Student: The target is a bacterial head decoration protein: MVKIINLTPHPVIVLRDDPTGSIVGVTGVGSVVEKGKFALVATIAPAGPVARAAQLDKPAGEVGINGYPVPLIMSSYGEPNDLPAPKDGTLYVVSILTAQAAKAAGRITSDLLVTSDPVRDAAGKIVGCRKFAIV

The starting nanobody is: QVQLVESGGGLVQAGGSLRLSCAASGITFSYYDMAWYRQDPGKQRALVARILIDGDTFYDDSVKGRFTISRDNAKNTVHLQMNSLKPEDTAVYYCNAESIDGVDEYWGQGTQVTVSS

Predicted structure:
């Protein structure tokens, strides 16, 4: 049995398409937006410290604009904090930035789930997801 | 360290205009839906306008046709053009950023808008 541990600061709301469902929302991007009805699959509560990528900024010179030197920085993400080592039978929900930072640091990421395919309410607010992605 | 810094608030007469700006730092701006919320004393923050990463916009009914939200991904800024201002638009306005994976949300410190009659 697979255990899913949410290492994000917010509950993860997993939805499925269901014409009899009580949740109304929209999916899609740009001009391709679909209204639909959804049912709750799961609410995955936060569990433990949030796994976060540390942002690293390093000076990267400057660019001249109208005679004024505008500083440049090289921005990157360091090794994630509070991300457990991979464990058989366990999946971790993390932010996309944390998953990408883990991959860049050389950690296997097949156990890291990122929410994908958001469902939005009429005001455009994300109310859940229909999928998980692996990076 | 994420920062959202609002500016452009102030006092204006009814019928006038203001342009709010929010400068974002410490985030990958293109991964965030941006919004303006308002707060009246003793009430919860209420959505005024939202602009998604793809440019789609949403407005509260009370501001449609008068307010326009826009974003400049090159400058990491979001703006609210507030036209035809009314005394009931008086509030503290907050910049909000929400990541498209729904994980992170950030708020600015707020900027006061006061519309005199």

Tutor: None of these binders has been made or tested, so every structure and binding effect is a prediction.

Student: Numbering each chain sequentially, what does R50K in the nanobody's CDR2 do?

Tutor: It reduces predicted binding. Arg50 hydrogen-bonds to the backbone of target Ala123 and rests against Gly124 and Lys125. Lysine keeps the charge but yields no reliable pose, suggesting that charge alone is not enough at this loop.

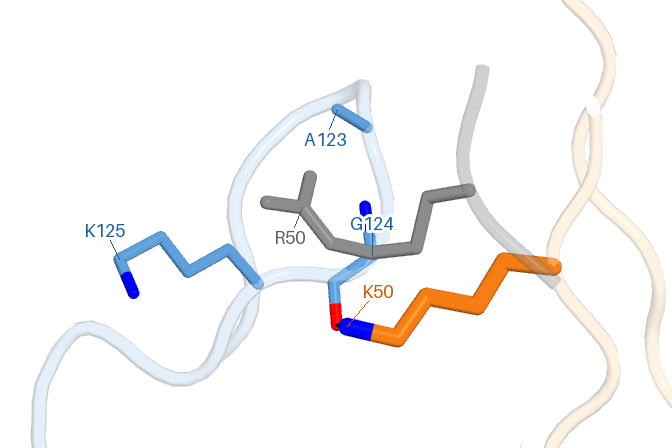
R50K is shown by target Ala123, Gly124 and Lys125, with the old side chain gray, the new one orange and the target blue. Throughout, dashed lines are the polar contacts of just the one model drawn; the description keeps to bonds found in a majority of the models.

Student: What about E105H in CDR3?

Tutor: Predicted binding is essentially unchanged. Glu105's salt bridge to target Lys125 gives way to histidine packing against target His10. Binder Tyr106 gains a hydrogen bond to target Arg52, while binder Val103 leaves target Pro9. These exchanges may cancel, and Glu105 stays.

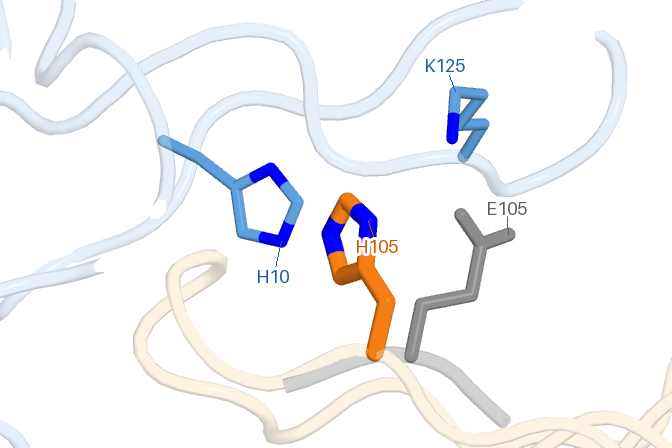
E105H is shown with target His10 and Lys125.

Student: And D101R, also in CDR3?

Tutor: This variant outperforms the start by a wide margin in silico, becoming the best design so far. Asp101 touches target Ser95 and hydrogen-bonds with Ile96 and Thr115. Arg101 pairs backbone to backbone with Ile96 and lies against it and Ser116. Binder Gly102 now bonds to target Thr115 and binder Gln1 to target Gln55, although binder Asp104 loses its salt bridge to target Arg52. The longer side chain may seat the loop better.

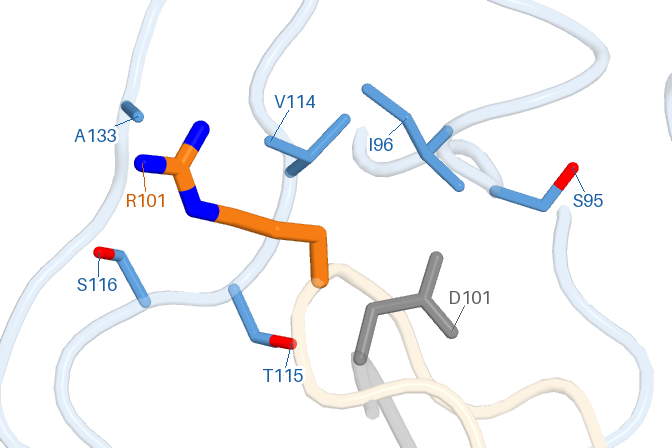
D101R is shown among target Ser95, Ile96, Val114, Thr115, Ser116 and Ala133.

Student: Keeping Arg101, how do L52V in CDR2 and S99F in CDR3 fare together?

Tutor: They are predicted to be severely damaging. Leu52 lies against target Arg120, and Ser99 grazes target Ile96 and Ile126, but the variant cannot be placed with confidence. Valine may be too short or phenylalanine too bulky; the pair does not tell us which.

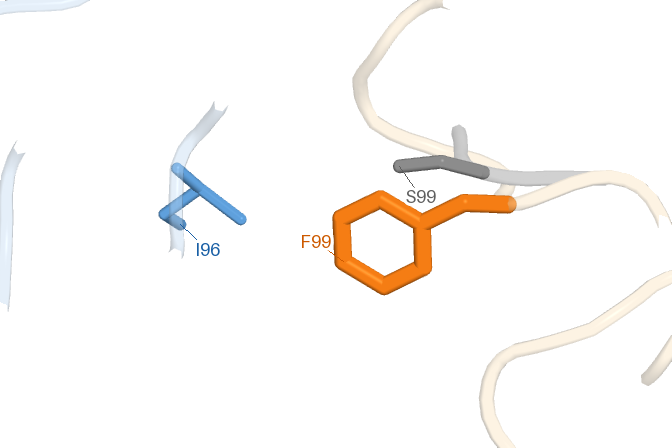
S99F is shown beside target Ile96.

Student: What happens with I27V in CDR1?

Tutor: It underperforms the best design so far in silico. Both side chains only brush target Leu97, though binder Arg101 loses contact with target Ser116. The contacts offer no clear explanation.

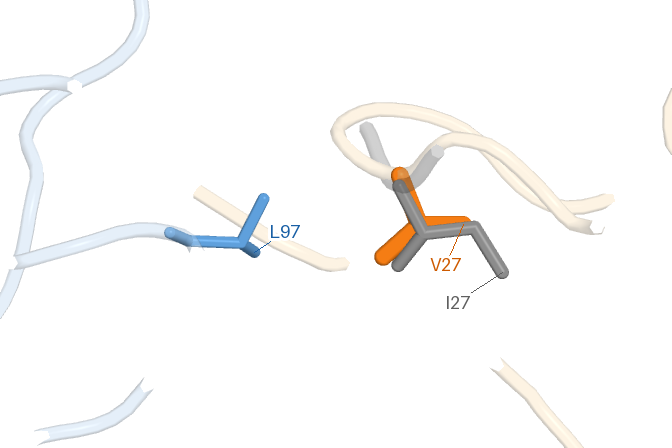
I27V is shown near target Leu97.

Student: How about Y31M in CDR1 with D104S in CDR3?

Tutor: Predicted binding falls. Tyr31 rests on target Ile96, whereas methionine finds no lasting contact. Asp104 sits against target Ser95, which serine only skims. Binder Arg101 also loses packing with target Ile96 and Ser116, and binder Asp54 with target Val29. The interface seems looser, but neither mutation can be singled out.

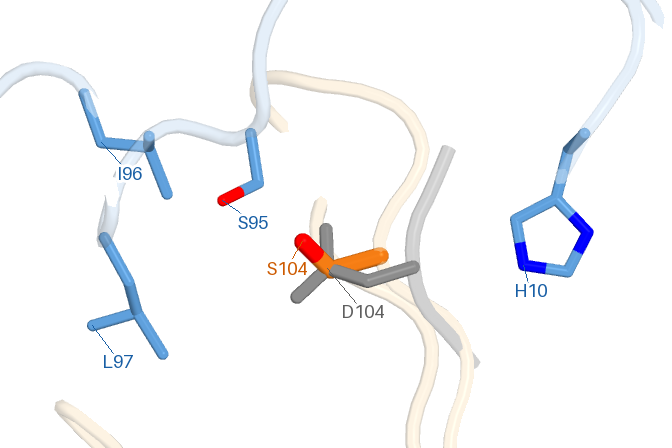
D104S is shown with target His10, Ser95, Ile96 and Leu97.

Student: What do D56I and F58V do in CDR2?

Tutor: Together they are predicted to destabilize the complex. Isoleucine settles against target Gly30, which Asp56 hardly reaches. However, the Phe58 ring spans target Ala122, Ala123 and Gly124, while valine covers only Ala123. That lost coverage is a plausible cause, though not an isolated one.

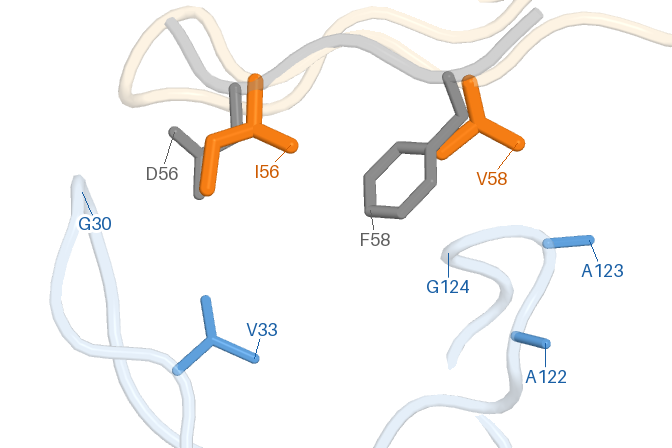
F58V and D56I are shown with target Gly30, Val33, Ala122, Ala123 and Gly124.

Student: And D104Y on its own?

Tutor: Predicted binding drops sharply. Asp104 fits against target Ser95, but with tyrosine no dependable pose emerges. A large ring may be hard to accommodate here.

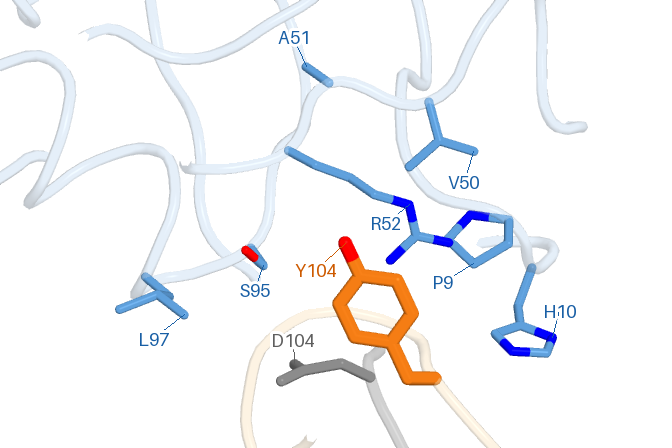
D104Y is shown amid target Pro9, His10, Val50, Ala51, Arg52, Ser95 and Leu97.

Student: What does D56R do in CDR2?

Tutor: It is predicted to be advantageous and joins Arg101 in the best design so far. Where aspartate just skirts target Gly30 and Val33, arginine leans on Val33 and hydrogen-bonds to the backbone of Gly28. Its reach apparently outweighs both the like charge of nearby target Arg120 and binder Arg101's lost contact with target Ser116.

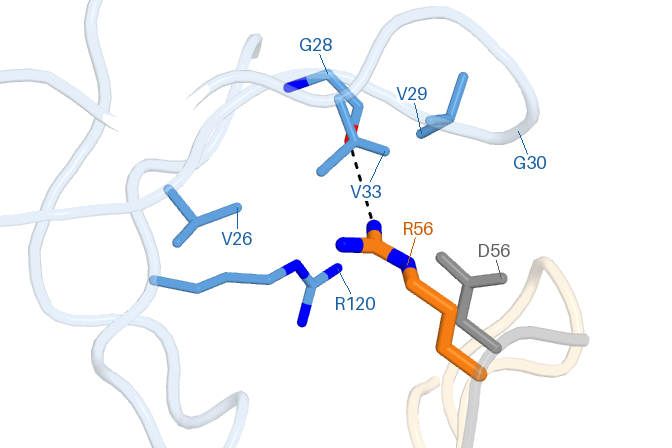
D56R is shown with target Val26, Gly28, Val29, Gly30, Val33 and Arg120.

Student: What about S99I with V103T in CDR3?

Tutor: Predicted binding improves, and both are carried forward. Unlike the lightly touching serine, Ile99 nestles against target Ile96 and Leu97, a hydrophobic match on a helix. Thr103 keeps valine's packing with target Thr8 and His10 and hydrogen-bonds to Thr8 and the His10 backbone; threonine offers valine's shape with a hydroxyl. Binder Tyr31 also gains contact with target Leu97 and a hydrogen bond to Gln100, while binder Glu98 and Asp104 lose some packing. Either mutation, or both, could be responsible.

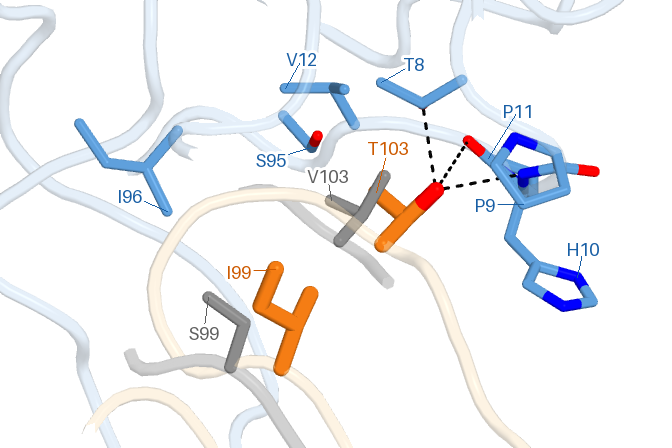
V103T and S99I are shown with target Thr8, Pro9, His10, Pro11, Val12, Ser95 and Ile96.

Student: How does D33E in CDR1 compare with that design?

Tutor: It underperforms badly in silico. Asp33 forms a salt bridge with target Arg120, and glutamate gives no trustworthy pose despite having the same charge. Its extra methylene may misplace the carboxylate.

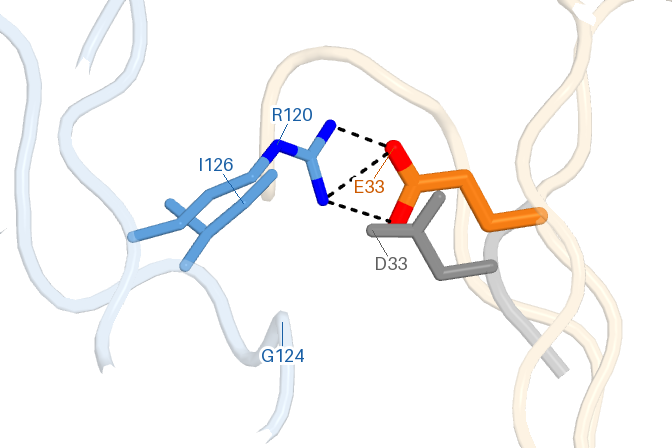
D33E is shown near target Arg120, Gly124 and Ile126.

Student: And Y106Q in CDR3?

Tutor: It is predicted to be tolerated, with no real gain, so Tyr106 stays. Tyrosine hydrogen-bonds to target Arg52, which glutamine scarcely meets. That bond seems to contribute little.

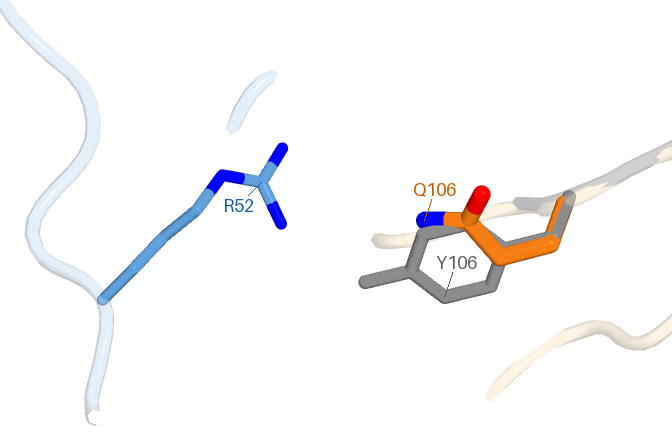
Y106Q is shown beside target Arg52.

Student: What is the effect of T103I in CDR3?

Tutor: It is predicted to destabilize the complex greatly. Isoleucine still touches target His10, but loses threonine's hydrogen bonds and its packing against target Thr8. Since valine packs against both in earlier designs, extra bulk may matter alongside the missing hydroxyl.

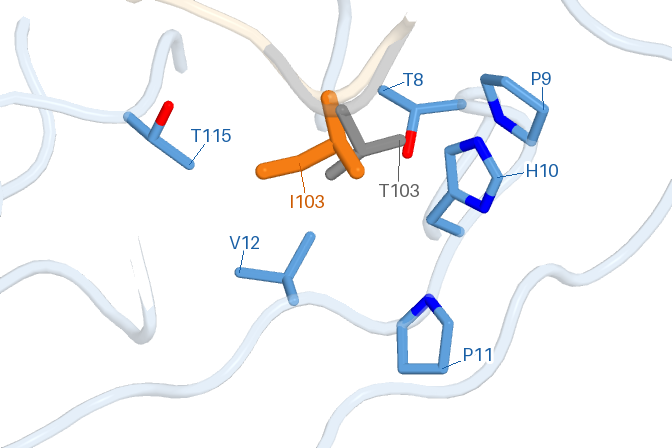
T103I is shown among target Thr8, Pro9, His10, Pro11, Val12 and Thr115.

Student: What about D33G in CDR1?

Tutor: Predicted binding is much reduced, and the pose becomes uncertain. Glycine removes the carboxylate that pairs with target Arg120. Taken with the glutamate result, this suggests the position needs both aspartate's charge and its length.

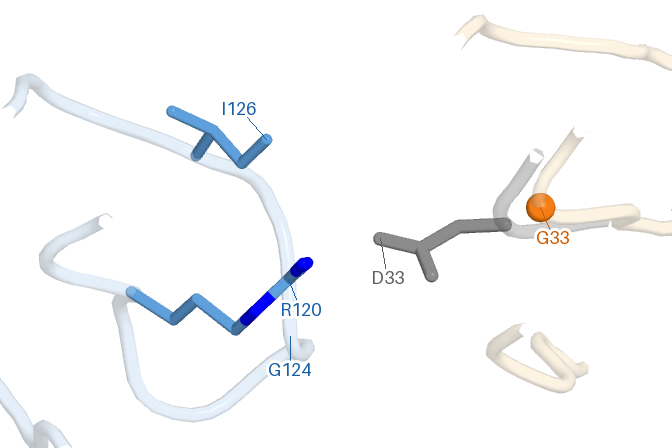
D33G is shown with target Arg120, Gly124 and Ile126.

Student: How does R50Q fare in CDR2?

Tutor: It is predicted to be highly damaging. Glutamine removes the like charge next to target Lys125, yet no convincing pose remains. It may be unable to reproduce arginine's hydrogen bond to the target's Ala123 backbone.

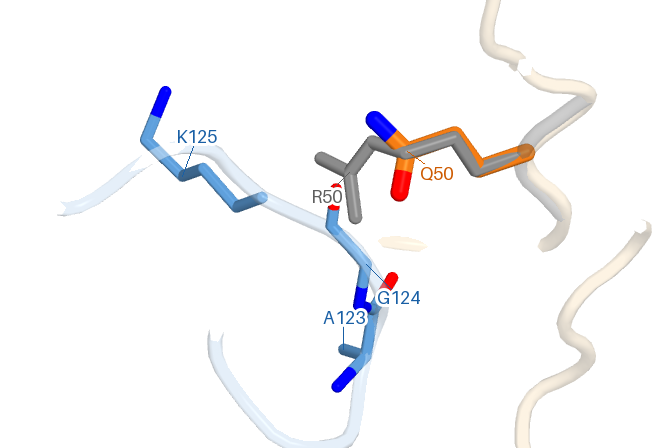
R50Q, laid onto the earlier design's pose, is shown by target Ala123, Gly124 and Lys125.

Student: And F58N in CDR2 with R101D in CDR3?

Tutor: The pair falls far behind in silico. Asn58 hydrogen-bonds to the backbone of target Ala122 but packs only against Ala123. Asp101 still bonds with target Ile96 and Thr115, yet lacks arginine's packing against Ile96 and Val114. Binder Gly102 and Thr103 also lose their bonds to target Thr115 and Thr8, respectively. The earlier D101R result implicates the reversal, though losing the ring may contribute.

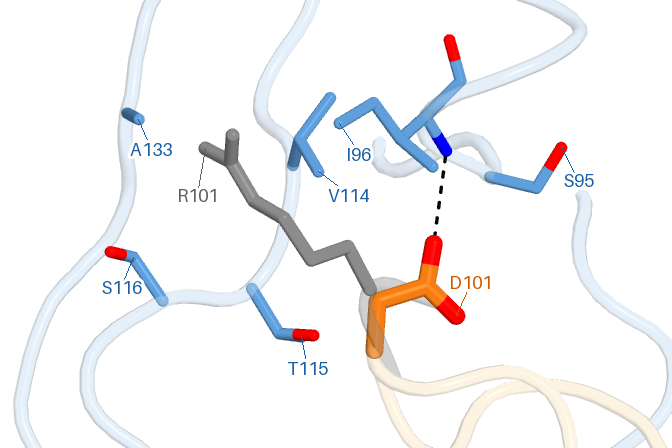
R101D is shown among target Ser95, Ile96, Val114, Thr115, Ser116 and Ala133.

Student: What does R50N do in CDR2?

Tutor: Predicted binding stays about level, and Arg50 is retained. Asparagine gives up arginine's packing but hydrogen-bonds to the backbone of target Ala123 and Gly124, while binder Leu47 and Leu52 gain contact with target Lys125 and Gly124, respectively. Given the lysine and glutamine results, hydrogen-bond geometry probably matters more than charge.

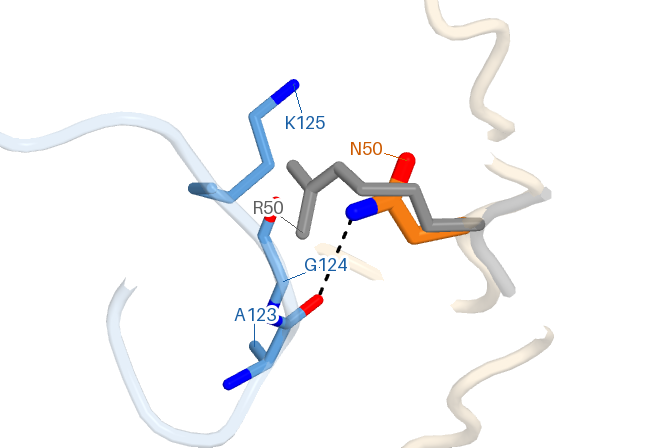
R50N is shown with target Ala123, Gly124 and Lys125.

Student: Which design is best overall?

Tutor: The one carrying D56R, S99I, D101R and V103T, which far outperforms the start in silico and has a confidently predicted interface: QVQLVESGGGLVQAGGSLRLSCAASGITFSYYDMAWYRQDPGKQRALVARILIDGRTFYDDSVKGRFTISRDNAKNTVHLQMNSLKPEDTAVYYCNAEIIRGTDEYWGQGTQVTVSS

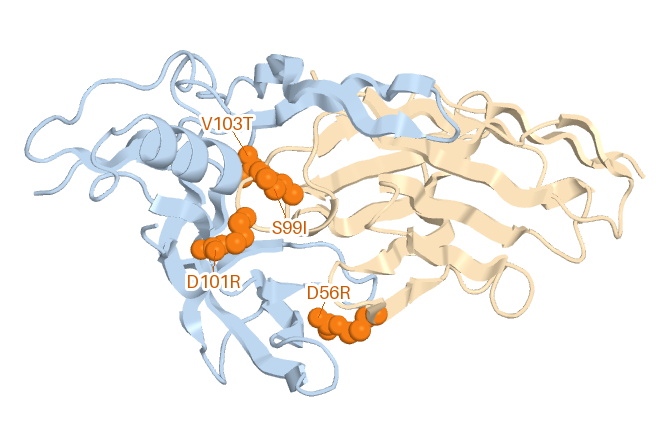
The final complex is shown with the target pale blue, the binder pale orange and the side chains that differ from the start as orange spheres.

Student: So what does this target want from a binder?

Tutor: In CDR3, the predictions favor Arg101 against target Ile96, Val114 and Thr115, the clearest single gain. They also favor the combination of hydrophobic Ile99 against target Ile96 and Leu97 with small, polar Thr103 at target Thr8 and His10.

In CDR1 and CDR2, they favor Asp33 opposite target Arg120, arginine or asparagine at binder position 50 to bond with the Ala123 backbone, and a long Arg56 reaching target Gly28. Binder Tyr31, Leu52 and Phe58 supply packing that seems worth keeping, though each is changed only in a pair. Binder positions 105 and 106 appear more forgiving.

The predictions disfavor added bulk at binder positions 103 and 104, and warn against assuming that similar residues are interchangeable: valine at 27, glutamate at 33 and lysine at 50 all reduce predicted binding.